Designing a minibinder against a DsbD N-terminal domain protein

The surface this binder covers is mostly proline-rich loops, with exposed aromatic side chains and a few strand residues alongside. It belongs to a thiol:disulfide interchange protein DsbD N-terminal domain-containing protein from an Alphaproteobacteria bacterium.

Target sequence: MPVSASQDRPTVQNVSRAVRWAGAVVVGLAIHAAAVSQTPAKPKSPFADTVAWSISAPAGDVKPGSRVKLSVKGAVVDGWHVYAQEQLPRGPIPLGVDVDKNSVATAAGALVVTAPVKAHDQSFGFETQYYDKDFTLEVPVQIDAKSATGAQQIPVSVYYQSCNGKVCHPPKTVTLSASVNVKAR

Starting binder, 69 residues: MSELERVLRALEEYARRFIREYIEFFRERGMLREPRREDLERIAQQLRIALRTIEEYGEYLLREYARRQ

Structure prediction before any mutation:
């Protein structure tokens, strides 16, 4: 079968009535019980983004051999938890950041992060740590002493998992590119 | 193909893509070549999460089908 499945996974299915066995989403049945037309929220595709990511570098020039901090920001889609770095072994996939192989910079220490929420998580049945509001990850990097000068790109990958209290997305990796201006001495 | 069969095939495609994304992630993280015990435990936990999510989506699709009848 040569047909790609890509065209039909994003569905525009409307739910709102008549589902007698809604499973974990009993809101649909409540609509029927009330007979008042309150349409339940549609489930989002498991493939829709739950975080808007961005990355920035320090303003101004950086020197070869110096240490700098990149700033990764995550804007969390309302209703979602983006799991933080520290988790119990059976918990969600912990957040991670890699400075991908490149000729400009390497990772140079632990992330400095917005403090996560710590709370009981229905998706797991125990405490997890997560972000449910915008957050920042500071990524320390070492600029290679032999880095080329001028405008340079530092590739950074973020891997993460997100859930909305009942269902989770598959973990994802996003690759970001920080722009730095490397100035010779 | 009946409308209900189309709904169930949509669920099949959703499930297939969902599982593919997990496999891709595990491969990217190096968890599939020489897995450690912790890797297998994490994969098993993620499988439980995936099945719950696929079930929720299937129930949504069937509710939408029933609503349209």
């Amino acid at each position: 079968m040569p047909v790609s499945a890509s065209q039909d996974r994003p569905t525009v299915q409307n739910v709102s009535r008549a589902v007698r066995w809604a499973g974990a989403v009993v809101v649909g049945l409540a609509i029927h019980a009330a007979a008042v037309s309150q349409t339940p929220a549609k489930p989002k595709s498991p493939f829709a983004d739950t975080v808007a990511w961005s990355i920035s570098a320090p303003a101004g020039d950086v020197k070869p051999g110096s240490r700098v901090k990149l700033s990764v920001k995550g804007a969390v889609v309302d209703g979602w938890h983006v799991y933080a770095q520290e988790q119990l072994p059976r918990g969600p996939i912990p957040l991670g950041v890699d400075v991908d192989k490149n000729s400009v910079a390497t990772a140079a220490g632990a992330l400095v992060v917005t403090a996560p929420v710590k709370a009981h998580d229905q998706s797991f049945g125990f405490e997890t740590q997560y972000y449910d509001k915008d957050f920042t990850l500071e990524v320390p990097v070492q600029i290679d002493a032999k880095s080329a000068t001028g405008a340079q790109q530092i590739p950074v990958s973020v891997y993460y998992q997100s859930c909305n209290g009942k269902v989770c997305h598959p973990p994802k990796t996003v690759t970001l590119s920080a722009s730095v201006n490397v100035k010779a001495r | 193909m009946s409308e209900l069969e189309r709904v169930l095939r949509a669920l099949e495609e959703y499930a297939r893509r969902f599982i593919r994304e997990y496999i891709e992630f595990f491969r990217e993280r190096g968890m599939l070549r020489e897995p450690r015990r912790e890797d297998l435990e994490r994969i098993a936990q993620q499988l439980r999460i995936a099945l719950r999510t696929i079930e929720e989506y299937g129930e949504y699709l069937l509710r939408e089908y029933a609503r349209r009848q």

The binder's helix 1 lies across target Pro46, Phe47, Pro170 and Pro171, while helix 2 meets target Arg90, Ile93, Phe124 and Cys168. All structures and binding outcomes here are computed, and none has been measured. Each variant is made from, and compared with, the best design so far, called the template.

1. In this binder, Phe25 to Thr is predicted to reduce binding. The helix 1 phenylalanine rests against target Ile93, Tyr159, Pro171 and Lys172, whereas threonine reaches only Pro171, and the binder shifts. A small polar side chain probably cannot cover this largely hydrophobic patch, and the template keeps Phe25.

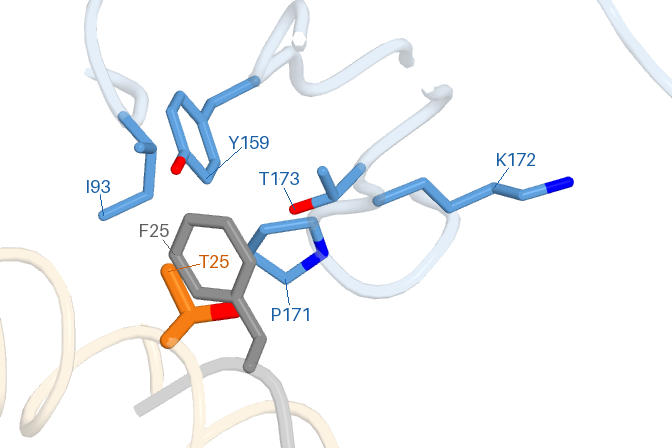
Phe25 to Thr, with the old side chain gray, the new one orange, and target Ile93, Tyr159, Pro171, Lys172 and Thr173 blue. In every panel, a dashed line is a polar contact in that particular model; the description keeps to bonds found in a majority of the models.

2. Predicted binding after Tyr60 to Arg is about unchanged. The tyrosine, late in helix 2, leans on target Pro43, while arginine finds no lasting partner. That ring contact seems dispensable, but with nothing gained the template stays as it is.

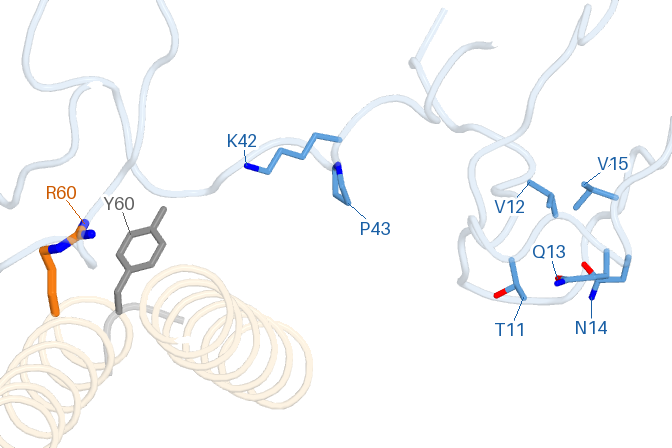
Tyr60 to Arg, with target residues including Lys42 and Pro43.

3. Carrying Tyr14 to Phe and Gln45 to Asp, the binder forms a stronger modelled interaction than the template does. On helix 1, Phe14 covers target Pro46 and Phe47 as tyrosine did. On helix 2, Gln45 hydrogen bonds to the backbone of target Arg90, and Asp45 forms a salt bridge with its side chain instead. Charge pairing is a plausible cause, though neither mutation is tested alone. Both enter the template.

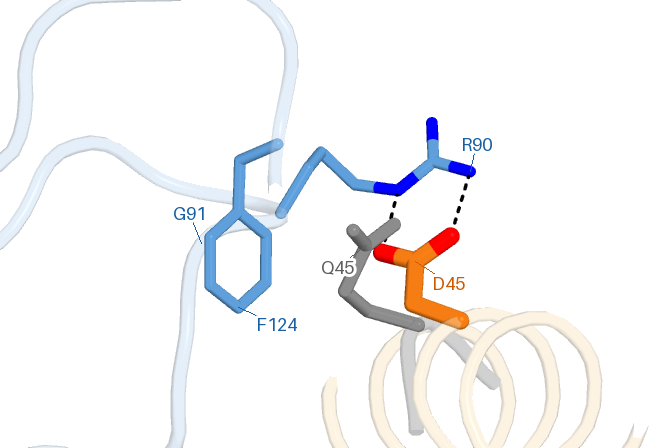
Gln45 to Asp beside target Arg90, Gly91 and Phe124.

4. Introduced together, Phe25 to Glu, Gln46 to Tyr and Arg48 to Glu are a large setback for predicted binding. No reliable bound arrangement emerges, so only the old contacts offer clues. Glu25 would put a charge against target Ile93 and Pro171, and Tyr46 replaces a helix 2 glutamine that hydrogen bonds to target Gln161. Binder Arg48 has no stable contact to lose. All three are dropped.

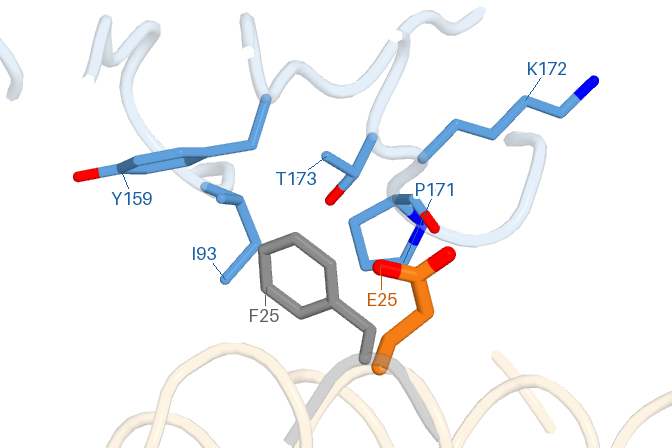
Phe25 to Glu, overlaid on the earlier design's pose, near target Ile93, Tyr159 and Pro171.

5. In this binder, Phe18 to Leu boosts computed binding. Leucine touches the same target residues from helix 1: Pro46, Phe47 and Pro170. The binder settles differently, bringing its Glu38 onto target Pro89. The smaller hydrophobe may allow a better fit, although the contacts alone do not establish why. Leu18 joins the template.

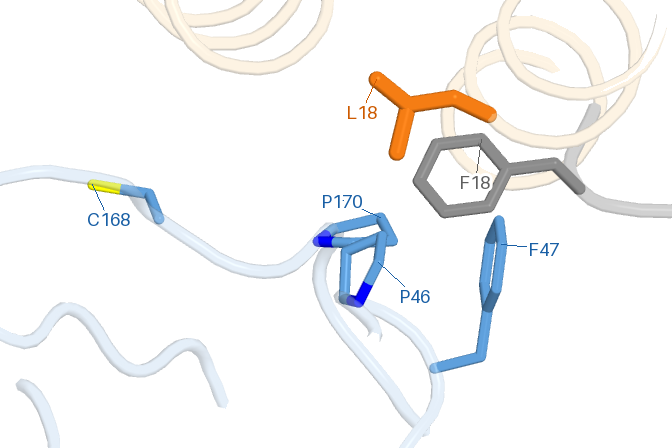
Phe18 to Leu among target Pro46, Phe47, Cys168 and Pro170.

6. Predicted binding after Phe25 to Val, Glu38 to Trp and Ile49 to Met is greatly reduced. Val25 keeps target Pro171 but loses Ile93 and Tyr159, and binder Arg29 lets go of target Asp98 and its hydrogen bond to Tyr159. On helix 2, Trp38 still meets target Pro89, and Met49 adds target Ser123 to Phe124 and Cys168. The resemblance to Thr25 makes valine a suspect, without clearing the others. The template stands.

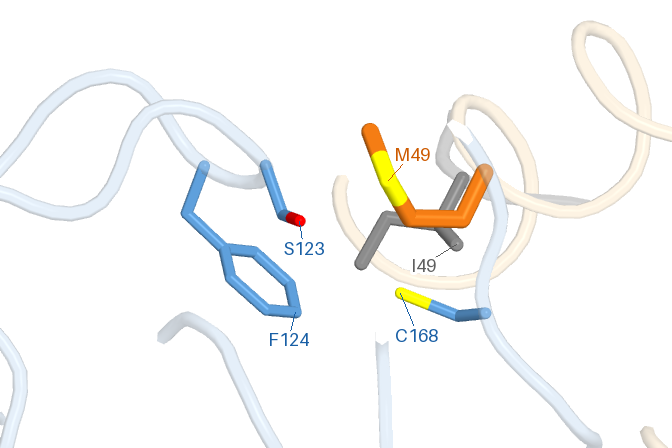
Ile49 to Met next to target Ser123, Phe124 and Cys168.

7. Carrying Glu38 to Gln, Glu55 to Arg and Glu56 to Gln, all on helix 2, the binder roughly matches the template in predicted binding. Gln38 leaves target Pro89, and position 55 has no regular partner either way. Gln56 trades a salt bridge with target Lys166 for a hydrogen bond to its backbone, suggesting that this charge pair is not essential. None is kept.

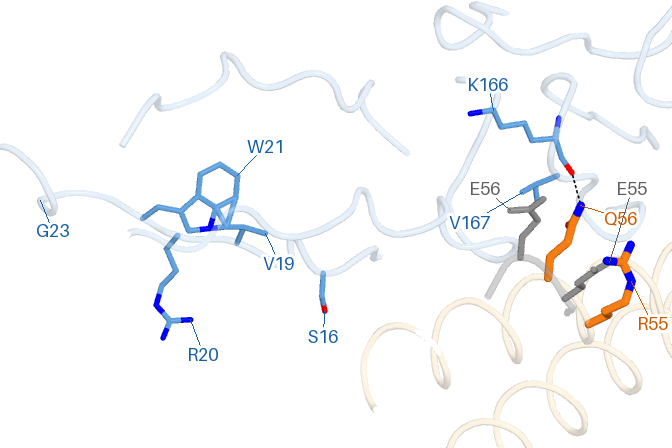
Glu56 to Gln and Glu55 to Arg, with target residues including Trp21, Lys166 and Val167.

8. Introduced into this binder, Arg17 to His, Glu56 to Asp and Arg67 to Lys are a predicted setback. On helix 1, position 17 moves from target Phe47 to Pro46, which binder Phe14 and Leu18 no longer reach. The shorter Asp56 leaves target Lys166 and Val167 for Trp21, while position 67, near the binder's end, stays unengaged. Either helix could account for the loss, and the variant is set aside.

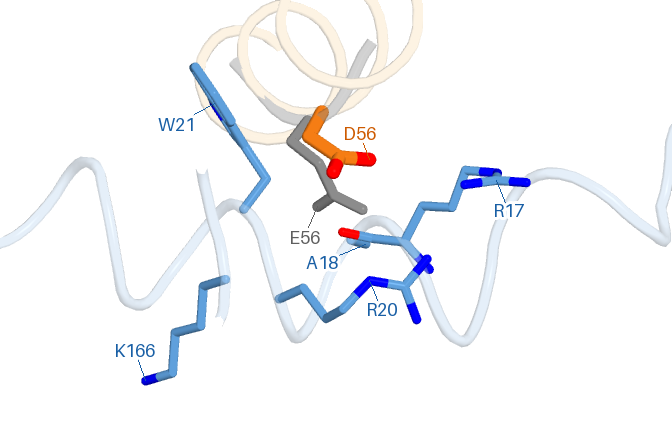
Glu56 to Asp, with the old binder overlaid on the new pose, near target Trp21 and Lys166.

9. In this binder, Arg42 to Gln, Arg63 to Leu and Arg67 to Asn do not appreciably alter computed binding. Arg42, on helix 2, hydrogen bonds to the target backbone at Leu88, Arg90 and Pro92, but glutamine retains only a contact with Ile93. Farther along, position 63 moves from target Ala34 to Pro40, and Asn67 bonds to the backbone of target Gln38. The template is retained.

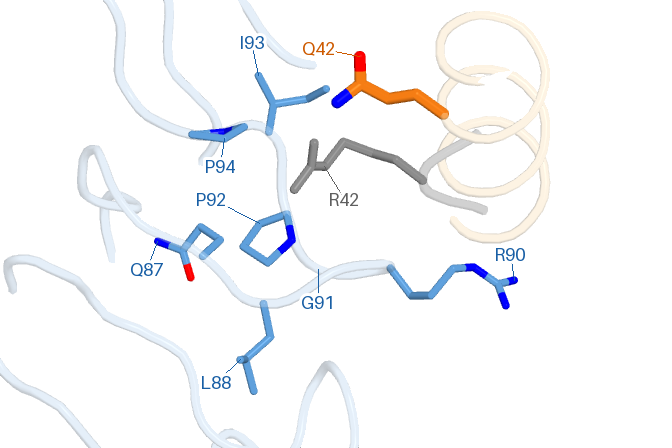
Arg42 to Gln beside target Leu88, Arg90, Pro92 and Ile93.

10. Predicted binding after Arg42 to Gln and Glu55 to Asp is essentially unchanged. Gln42 again gives up the backbone hydrogen bonds, and Asp55 makes no lasting contact. As in the previous variant, binder Phe25 gains target Lys172 and binder Glu28 bonds to target Thr173, which may compensate. Neither mutation is adopted.

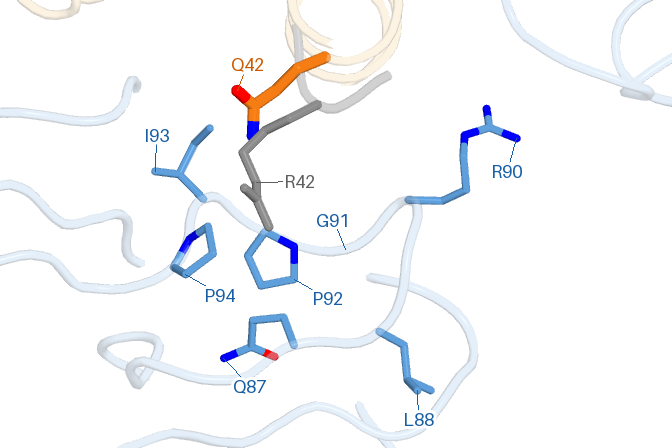
Arg42 to Gln, with target residues including Gly91, Ile93 and Pro94.

11. Carrying Glu21 to Leu, Glu41 to Ile and Arg52 to Asn, the binder is expected to bind more strongly than the template. Leu21, on helix 1, keeps target Phe47 and Pro170, nonpolar partners that should suit it better than glutamate. On helix 2, Ile41 rests against target Arg90, which Glu41 only grazes, and position 52 moves its hydrogen bond from the backbone of target Ser123 to that of Lys166. The credit cannot be divided, and all three are carried forward.

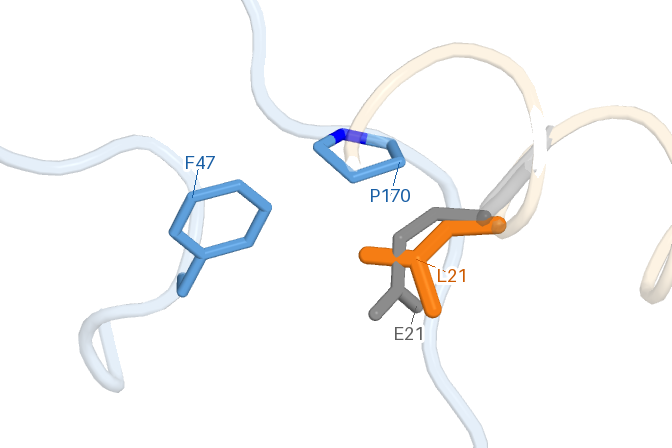
Glu21 to Leu against target Phe47 and Pro170.

12. Introduced together, Ile41 to Pro, Asp45 to Met and Ile49 to Leu are a major setback for modelled binding. Pro41 still touches target Arg90, but proline tends to distort a helix. Met45 lies against target Arg90 and Phe124 without the salt bridge, and Leu49 keeps isoleucine's partners. Binder Phe14 also loses target Pro46 and Phe47, so the disturbance appears to reach the other helix. The template stays.

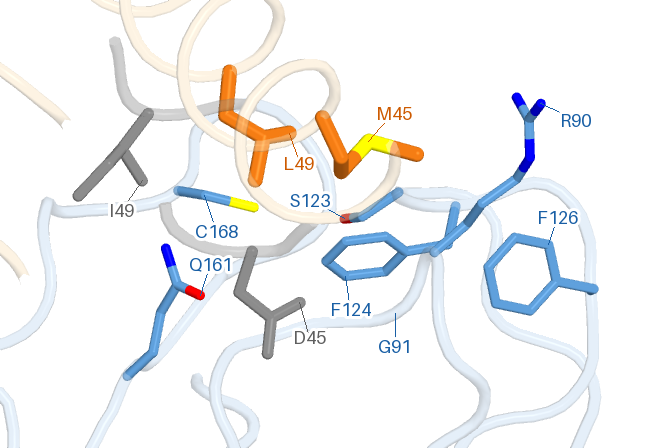
Ile49 to Leu and Asp45 to Met, with the old binder overlaid on the new pose, near target Arg90, Phe124 and Cys168.

13. In this binder, Ile49 to Thr sharply reduces predicted binding. Threonine keeps target Cys168 but loses Phe124, and as the binder shifts, its Arg42 loses target Arg90. Both side chains branch at the beta carbon, so this lone mutation points to a need for isoleucine's extra nonpolar bulk. Ile49 remains.

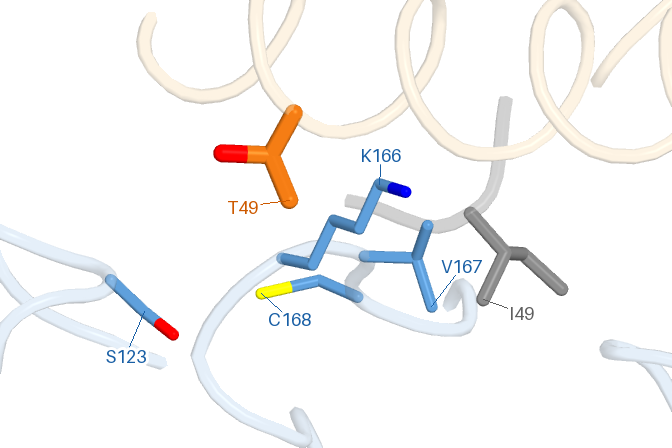
Ile49 to Thr, with the old binder overlaid on the new pose, near target Ser123, Val167 and Cys168.

14. Computed binding after Leu21 to Tyr, Glu38 to Trp and Arg42 to Trp is much reduced. Tyr21 keeps target Phe47 and Pro170, while Trp38 loses target Pro89. Trp42 covers the same side chains as arginine but bonds to the target backbone only at Gly91, which binder Asp45 now misses. The added bulk may unseat the binder, and nothing is kept.

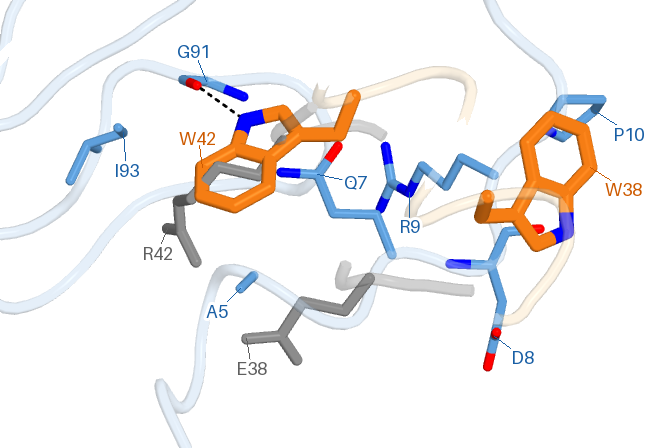
Arg42 to Trp and Glu38 to Trp, with the old binder overlaid on the new pose, near target residues including Gly91 and Ile93.

15. Carrying Arg29 to Leu, Ile41 to Tyr and Asn52 to Tyr, the binder forms a far weaker predicted interaction than the template. Beforehand, Arg29 on helix 1 only brushes target Tyr159, Ile41 meets target Arg90, and Asn52 bonds to the backbone of target Lys166. The variant cannot be placed reliably, so the cause is unresolved, and it is discarded.

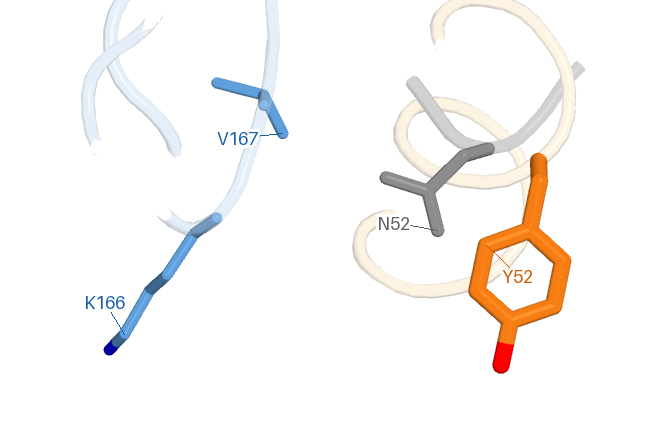
Asn52 to Tyr, overlaid on the earlier design's pose, beside target Lys166 and Val167.

16. Introduced into this binder, Glu64 to Gln is a neutral change for predicted binding. Neither side chain engages the target from this spot late in helix 2, which probably explains why removing the charge matters little. Glu64 stays.

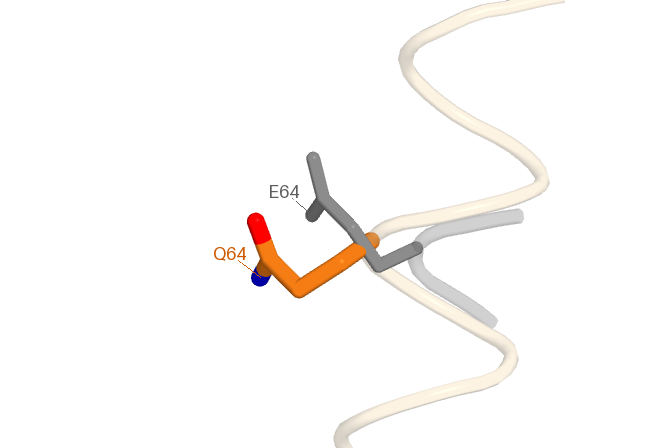
Glu64 to Gln, with the old binder overlaid on the new pose and no target residue close enough to draw.

The best design is variant 11, which carries Tyr14 to Phe, Phe18 to Leu, Glu21 to Leu, Glu41 to Ile, Gln45 to Asp and Arg52 to Asn. Its interface is confidently modelled, and it is predicted to bind far better than the start.

Final sequence: MSELERVLRALEEFARRLIRLYIEFFRERGMLREPRREDLIRIADQLRIALNTIEEYGEYLLREYARRQ

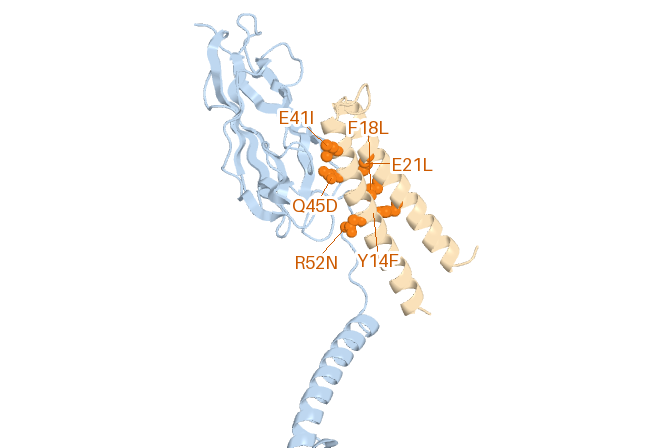
The final complex, with the target pale blue, the binder pale orange and side chains that differ from the start as orange spheres.

On helix 1, the predictions favor a hydrophobic face: Phe14, Leu18 and Leu21 over the patch formed by target Pro46, Phe47 and Pro170, and the large ring of Phe25 across target Ile93, Tyr159 and Pro171. On helix 2, they favor Ile49 against target Phe124 and Cys168. Single mutations support Leu18, Phe25 and Ile49 most directly.

Around that core, the favored design places Asp45 and Ile41 against target Arg90 and points Asn52 at the backbone of target Lys166, though these gains come only in combinations. Glutamine is tolerated at binder positions 42, 56 and 64, as is arginine at 55 and 60.

The predictions argue against small polar side chains at binder positions 25 and 49. With less certainty, since the mutations come in groups, they also discourage a charge at 25, proline at 41, loss of the acid at 45, and bulky aromatics at 38, 41, 42, 46 and 52.